The target is rat growth/differentiation factor 15: SAHLHPRDSCPLGPGRCCHLETVQATLEDLGWSDWVLSPRQLQLSMCVGECPHLYRSANTHALIKARLHGLQPDRVPAPCCVPSSYTPVVLMHRTDSGVSLQTYDDLVAQGCHCA

The starting antibody Fv, numbered sequentially along each chain, is: VH: EVQLVESGGGLVQPGGSLRLSCAASGFTSDVYFMNWVRQAPGKGLEWVGEIENLVNIQTTHYAESVKGRFTISRDDSKNSLYLQMNSLKTEDTAVYYCAREGFEYVDGELRSLKSDPWGQGTTVTVSS VL: DIVMTQTPLSLSVTPGQPASISCKSSQSLDPSIPIFSLNWVLQKPGQSPQRLIYEVSKRDSGVPDRFSGSGSGTDFTLKISRVEAEDVGVYYCMQNRNGLTFGQGTKLEIK

Co-folded model of the target and the binder:
């Protein structure tokens, strides 16, 4: 029953496994100060943490990758903590002749998994 | 037609708190900045702070004279803007206005709206 | 902070004559960002402020065409081609590039 079922609890202890974490970045940190006008600061959610065996595996491929890493660590890397979903954001930016909006569908993470 | 109505002003002692409201109606844009501007008796206009709204992102900025004491917030479900004023001083005595800066696309570029009214104001008196 | 300086601070005009108000900003306002530029606001006696001019030269809805704005960089001007009694009040220039900052105001009176 649990052979292909991913783990939902972190075996490494609190805060060590793949999870969503908010990070504040300025436009200057991103190198966007020359073209982005608003917002002046960004609160970014991103995925951080380790992906121990079977923890929150994204799909069957990730489950296999985790198992093979356990068996052949030199050949197959551990799964990576990556976004599973995103929250769209809108930036106000300058153009050659004015000001426009740009929607980014993949800038801010909303959920995380191991792939 | 856009209408802005301030309320919540009154008499308060130094060190006290007040919460002002700005009820907005008739909005037609998802991109706008809302400002609080005040006018002390017999004086000119002074900016207090703003909340910037880009569809689903809101950020605030404040004048140095009120940083740490005043907080701007917005309740989208009530289409209302709030100014929470703490640690009030006699120099905060003024008529407080809310004002909108709305934006819309014209020929592929953002432009200011042709009509952006101010509210009627609400009076705050800070005195012992 | 962008400092806005108006001249004159007081203006007395015979009805039907032109009026001109100057506004200088301490920093250049970038013409490639028109929505964050120079505005003019009028406060008539006993009333709340009302916007007259936005984006340097565009008239707000319902503003008569005798009002015109011009300028670029750091120097901006509001002109009234023929002053009428209803034009009395205090005129403020206002930048909206970084917060809002206002000039000191120009009181317009009819003589």
């Amino acid at each position: 029953s649990a052979h292909l079922h991913p783990r939902d609890s972190c075996p490494l202890g609190p805060g060590r496994c793949c999870h969503l974490e908010t990070v504040q970045a300025t436009l200057e940190d991103l190198g966007w100060s020359d073209w982005v006008l608003s917002p002046r600061q960004l609160q970014l959610s991103m995925c951080v943490g380790e992906c121990p065996h079977l923890y929150r595996s994204a799909n069957t491929h990730a489950l296999i990758k985790a198992r093979l890493h356990g068996l052949q660590p030199d050949r197959v890397p551990a799964p990576c903590c990556v976004p599973s979903s995103y929250t769209p954001v809108v930036l106000m930016h300058r153009t050659d002749s004015g000001v426009s909006l740009q929607t980014y569908d993949d800038l801010v993470a909303q959920g995380c998994h191991c792939a | 037609e856009v209408q802005l109505v301030e309320s919540g002003g009154g008499l308060v002692q130094p060190g006290g708190s007040l919460r002002l409201s700005c009820a907005a109606s008739g909005f037609t844009s998802d991109v706008y900045f809302m400002n609080w501007v005040r006018q002390a008796p017999g004086k000119g206009l002074e900016w207090v702070g703003e909340i910037e709204n880009l569809v689903n992102i809101q950020t605030t900025h404040y004048a140095e004279s009120v940083k740490g004491r005043f907080t701007i917030s917005r309740d989208d479900s009530k289409n209302s803007l709030y100014l929470q004023m703490n640690s009030l001083k006699t120099e905060d005595t003024a008529v407080y206005y809310c004002a909108r800066e709305g934006f819309e696309y014209v020929d592929g570029e953002l432009r200011s709206l042709k009509s952006d009214p101010w509210g009627q104001g609400t009076t705050v008196t800070v005195s012992s | 902070d962008i400092v806005m300086t108006q001249t004159p601070l007081s203006l007395s005009v015979t009805p039907g004559q032109p009026a001109s108000i100057s506004c200088k900003s301490s920093q250049s306002l970038d013409p490639s960002i028109p929505i964050f530029s120079l505005n003019w606001v009028l406060q008539k006696p006993g009333q709340s402020p009302q916007r007259l001019i936005y984006e340097v030269s565009k008239r707000d809805s319902g503003v008569p065409d005798r009002f015109s704005g011009s300028g670029s960089g750091t120097d901006f001007t509001l002109k009234i081609s023929r002053v009428e009694a209803e034009d009395v009040g205090v005129y403020y220039c206002m930048q909206n590039r970084n917060g809002l900052t206002f000039g000191q105001g120009t009181k317009l009176e009819i003589k």

Every structure and change in binding here is a computed prediction, with nothing measured at the bench.

## Round 1: Heavy 56 and 101

In our computational screen, tryptophan in place of heavy Asn56, with lysine in place of heavy Glu101, is predicted to strengthen binding. The starting antibody has no reliable placement, whereas this one rests Trp56, in CDR-H2, against target Pro88. Lys101, in CDR-H3, makes no lasting contact, but we cannot apportion the credit. Both mutations enter the template, our running best.

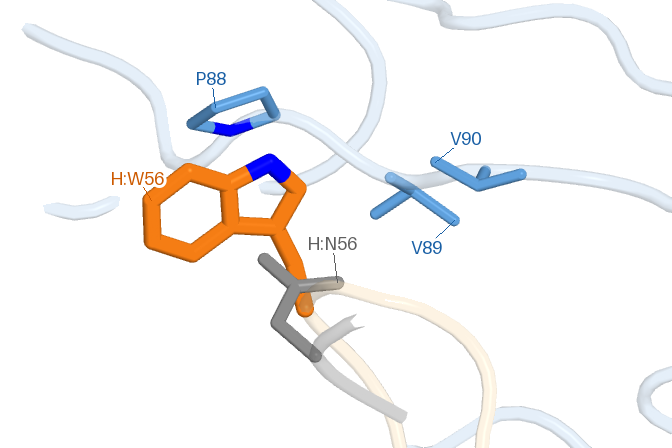
Tryptophan (orange) in place of heavy Asn56 (gray), with target Pro88, Val89 and Val90 (blue). These views use one predicted model apiece and draw its polar contacts as dashes; a bond that most other predictions lack is treated as absent in the text.

## Round 2: Light 35

Leucine in place of light Ile35 seems to diminish predicted affinity. This CDR-L1 isoleucine lies against target Val99, and with leucine the complex becomes uncertain. The two are similarly hydrophobic, so branching probably matters. We keep the template.

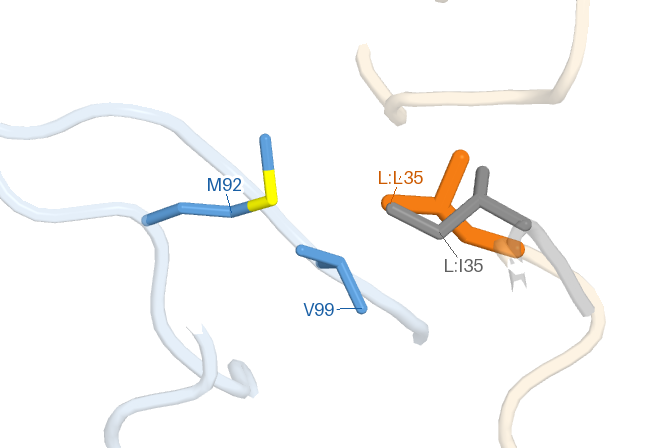
Leucine in place of light Ile35, with target Met92 and Val99.

## Round 3: Light 36 and 99

With methionine in place of light Phe36 and glutamine in place of light Gly99, predicted binding falls sharply. In the template, Phe36 covers target Leu37 and Met92, while Gly99 grazes target Arg40. The mutant has no convincing placement, perhaps through losing the flat ring or crowding CDR-L3. Neither mutation stays.

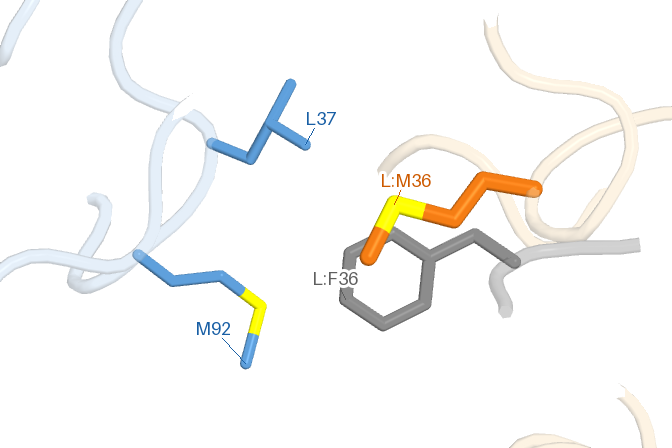
Methionine in place of light Phe36, with target Leu37 and Met92.

## Round 4: Heavy 57 and 58

Think of threonine in place of heavy Ile57, with glycine in place of heavy Gln58, as a predicted upgrade to binding. Position 57 gives up its contact with target Val89, and 58 has no stable partner before or after. Neighbouring Trp56, however, now reaches target Thr103, suggesting that smaller residues let CDR-H2 settle differently. Both join the template.

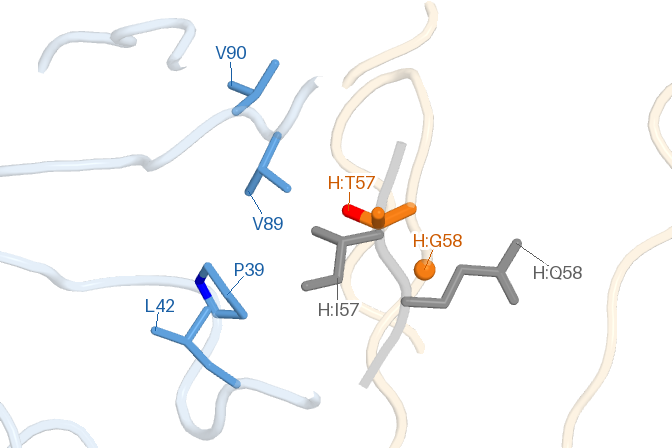
Threonine and glycine in place of heavy Ile57 and Gln58, with target Pro39, Leu42, Val89 and Val90.

## Round 5: Heavy 54 and light 33

Tyrosine in place of heavy Leu54, with glutamine in place of light Ile33, is predicted to weaken binding greatly. Leu54 sits against target Ser38 and Val90, and Ile33 against target Leu37 and Arg94. The mutant cannot be placed reliably, which could reflect extra bulk at one site or polarity at the other. The template stands.

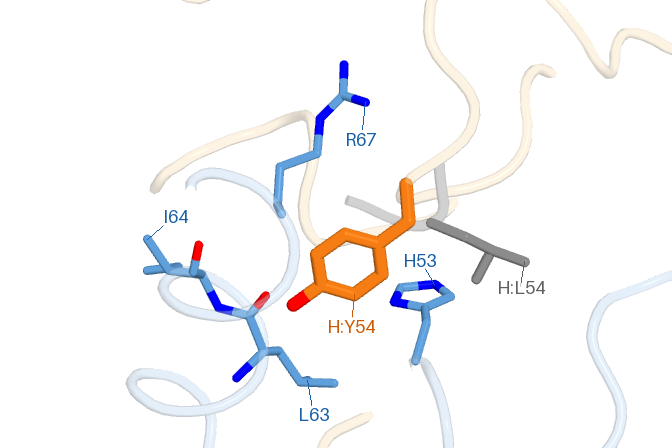
Tyrosine in place of heavy Leu54, the old binder overlaid on the new pose, with target His53, Leu63, Ile64 and Arg67.

## Round 6: Heavy 105

Glutamate in place of heavy Tyr105 seems to enhance predicted affinity. This CDR-H3 tyrosine hydrogen-bonds to target Ser100 and leans on target Leu101, whereas glutamate finds no consistent partner. The contacts do not explain the gain, but Glu105 goes into the template.

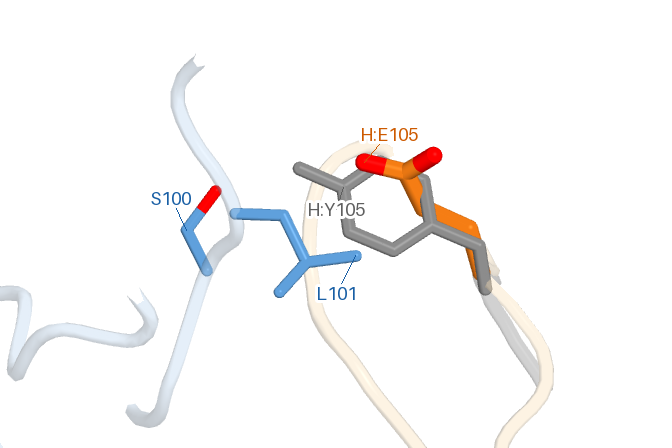
Glutamate in place of heavy Tyr105, with target Ser100 and Leu101.

## Round 7: Heavy 56

With leucine in place of heavy Trp56, modelled binding dips slightly. The indole spans target Pro88, Val90 and Thr103; leucine only brushes Thr87 and Pro88. Heavy Glu52 also loses its salt bridge to target Arg40 and light Ile33 leaves target Val99, although heavy Leu110 picks up target Ser100. The cost may therefore be partly indirect. Trp56 stays.

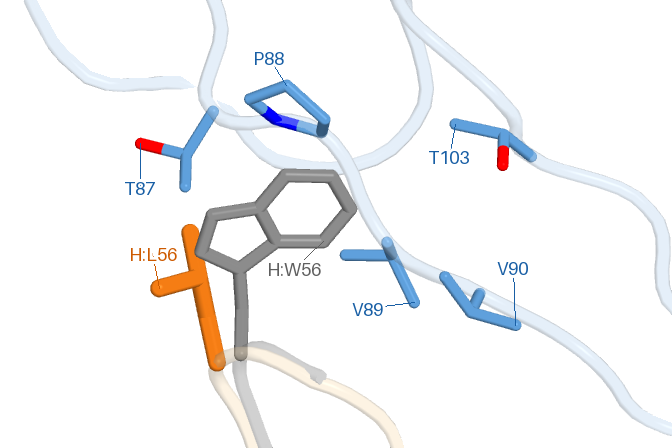
Leucine in place of heavy Trp56, with target Thr87, Pro88, Val89, Val90 and Thr103.

## Round 8: Heavy 56 and 109

Think of asparagine in place of heavy Trp56, with leucine in place of heavy Glu109, as a slight downgrade to predicted binding. Asn56 trades the indole's broad packing for contact with target Thr87 and a hydrogen bond to the Pro88 backbone. Leu109 lies against target Ser97 and Gly98 but cannot reproduce glutamate's hydrogen bond to Ser97. Other contacts come and go, leaving the cause unclear, and we keep neither mutation.

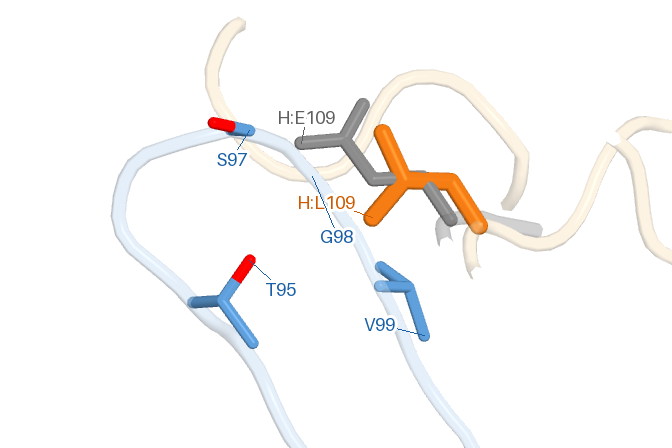
Leucine in place of heavy Glu109, with target Thr95, Ser97, Gly98 and Val99.

## Round 9: Heavy 33

In our screen, arginine in place of heavy Phe33 is predicted to weaken binding severely. This CDR-H1 ring rests on target Met92, and with arginine no dependable complex emerges. A charge is probably hard to bury against that nonpolar side chain. Phe33 remains.

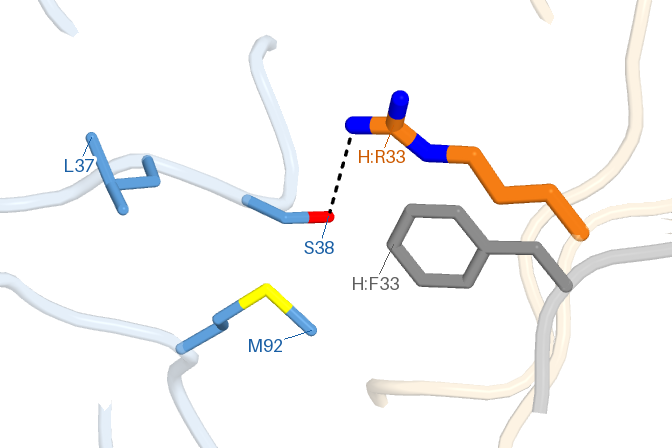
Arginine in place of heavy Phe33, with target Leu37, Ser38 and Met92.

## Round 10: Heavy 33 and 52

Isoleucine in place of heavy Phe33, with aspartate in place of heavy Glu52, seems to diminish computed affinity greatly. Ile33 loses hold of target Met92. Glu52 hydrogen-bonds to target Ser38 and pairs with Arg40, whereas aspartate, a methylene shorter, merely skims Ser38. Heavy Leu54 and Val55 also shift from target Val90 to Met92 and Pro39, respectively. Either substitute may lack the necessary reach, and both are dropped.

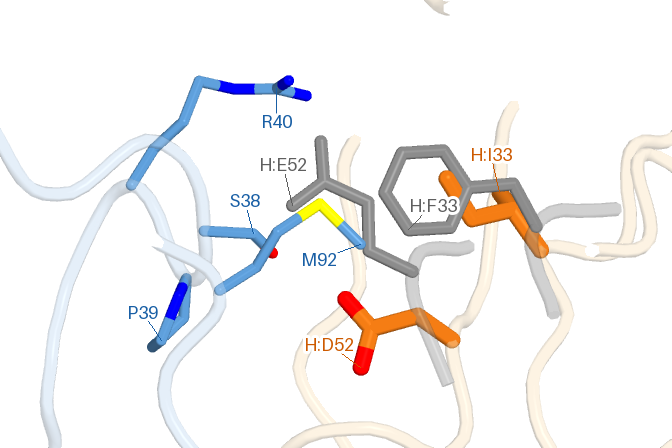
Aspartate and isoleucine in place of heavy Glu52 and Phe33, with target Ser38, Pro39, Arg40 and Met92.

## Round 11: Heavy 108 and 110

With leucine in place of heavy Gly108 and tyrosine in place of heavy Leu110, predicted binding falls steeply. In the template, their backbones hydrogen-bond to target Ser100 and Val99, respectively, and Leu110 nestles among target Met92, Val99 and Leu101. The mutant has no trustworthy placement, possibly because so close an approach leaves little room for bulk. The template is unchanged.

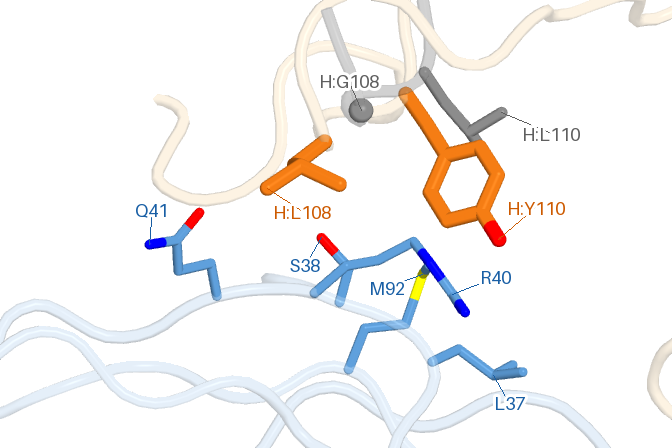
Tyrosine and leucine in place of heavy Leu110 and Gly108, the old binder overlaid on the new pose, with target Leu37, Ser38, Arg40, Gln41 and Met92.

## Round 12: Heavy 110 and light 98

Think of aspartate in place of both heavy Leu110 and light Asn98 as a major downgrade to expected binding. The complex becomes uncertain. Putting a carboxylate into Leu110's hydrophobic niche is a plausible cause, but Asn98 hydrogen-bonds to target Arg40, and its mutation may contribute. Neither is retained.

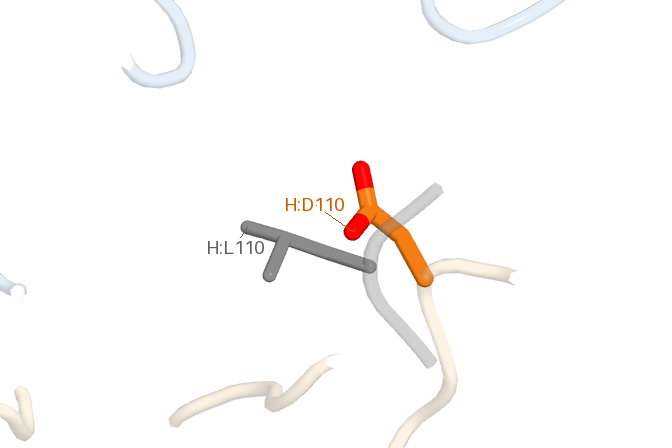
Aspartate in place of heavy Leu110, the old binder overlaid on the new pose, with no target residue near enough to draw.

## Round 13: Heavy 56 and 111

Asparagine in place of heavy Trp56, with histidine in place of heavy Arg111, is predicted to weaken binding. Asn56 again meets target Thr87 and the Pro88 backbone. Target Val90 loses heavy Leu54 but gains a backbone hydrogen bond with heavy Val55, while heavy Thr57 reaches target Val89. Neither residue at 111 engages the target steadily. We keep the template.

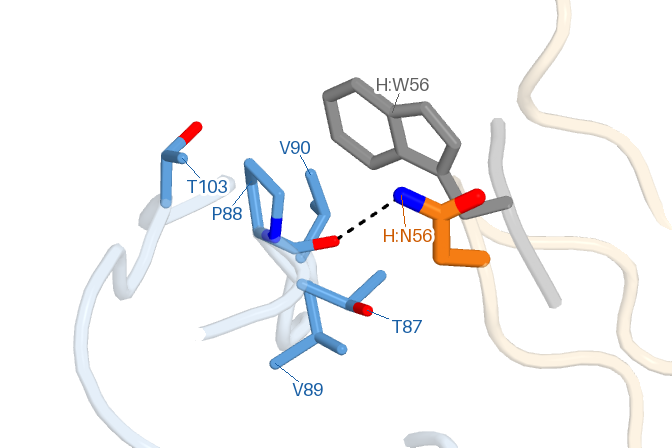
Asparagine in place of heavy Trp56, with target Thr87, Pro88, Val89, Val90 and Thr103.

## Round 14: Heavy 56

Asparagine in place of heavy Trp56, on its own, seems to leave predicted affinity about intact. The contacts shift as in round 13, so the new hydrogen bonds may offset the lost indole packing. This points to Leu109 and His111 as the liabilities in rounds 8 and 13, though target contacts do not explain the latter. It also cautions against crediting round 1 to tryptophan. The template keeps Trp56.

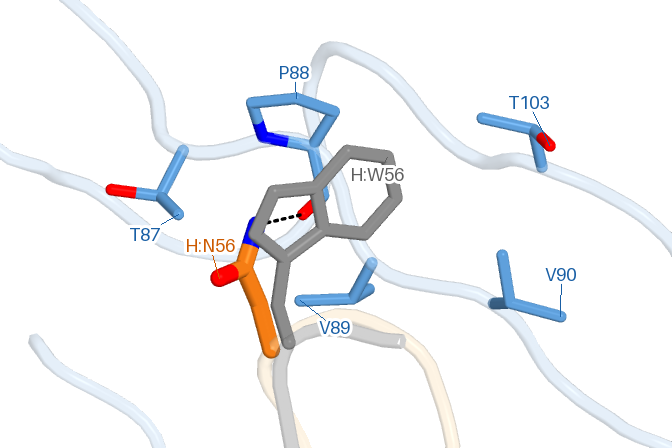
Asparagine in place of heavy Trp56, with target Thr87, Pro88, Val89, Val90 and Thr103.

## Round 15: Heavy 50 and light 98

With glutamine in place of heavy Glu50 and tyrosine in place of light Asn98, modelled binding stays roughly level. Target Arg40 swaps partners: position 50 advances from a glancing contact to a hydrogen bond, while 98 does the reverse. The effects may cancel. Heavy Leu110 also gains contact with target Ser100, but the template stands.

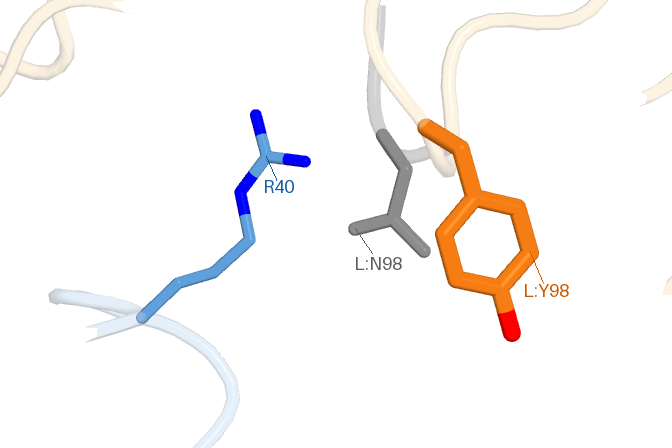
Tyrosine in place of light Asn98, with target Arg40.

## The resulting design

The best design overall is: VH: EVQLVESGGGLVQPGGSLRLSCAASGFTSDVYFMNWVRQAPGKGLEWVGEIENLVWTGTTHYAESVKGRFTISRDDSKNSLYLQMNSLKTEDTAVYYCARKGFEEVDGELRSLKSDPWGQGTTVTVSS VL: DIVMTQTPLSLSVTPGQPASISCKSSQSLDPSIPIFSLNWVLQKPGQSPQRLIYEVSKRDSGVPDRFSGSGSGTDFTLKISRVEAEDVGVYYCMQNRNGLTFGQGTKLEIK

It carries heavy Trp56, Thr57, Gly58, Lys101 and Glu105, from rounds 1, 4 and 6. It is predicted to bind far better than the starting antibody, with moderate confidence in the interface.

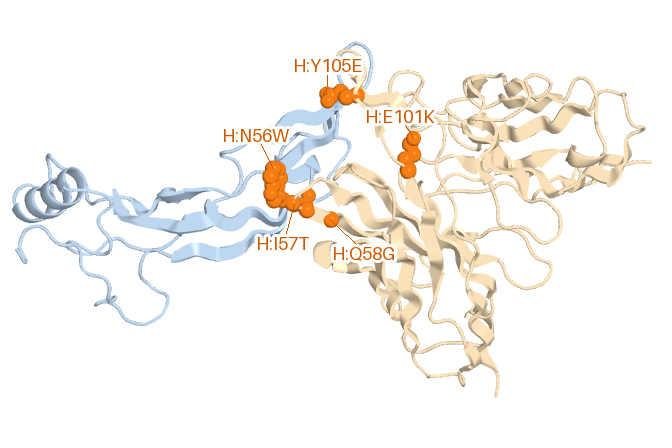
The whole complex, with the target pale blue, the binder pale orange and side chains that differ from the start as orange spheres.

## What this target wants

The predictions favor closely fitted nonpolar side chains over target Leu37, Met92, Val99 and Leu101: phenylalanine at heavy 33 and light 36, leucine at heavy 110, and isoleucine at light 33 and 35. Heavy Leu54 extends that cover to target Val90. Only heavy 33 and light 35 are tested singly, so the other preferences are less certain.

Around this patch, the modelled interface uses polar partners. Target Arg40 takes heavy Glu52 and hydrogen bonds from heavy His61 and light Asn98, with heavy Gln50 a possible substitute for the last. Target Arg94 pairs with light Asp30, target Ser97 with heavy Glu109, and target Val99 and Ser100 with the CDR-H3 backbone. Heavy 56 accepts either tryptophan's packing or asparagine's hydrogen bond, and heavy Ile57 and Tyr105 show that some contacts are dispensable.

The predictions argue against charge beside target Met92, shortening heavy 33 and 52 together, enlarging heavy 108 and 110 together, and assuming that a swap as mild as isoleucine to leucine is harmless.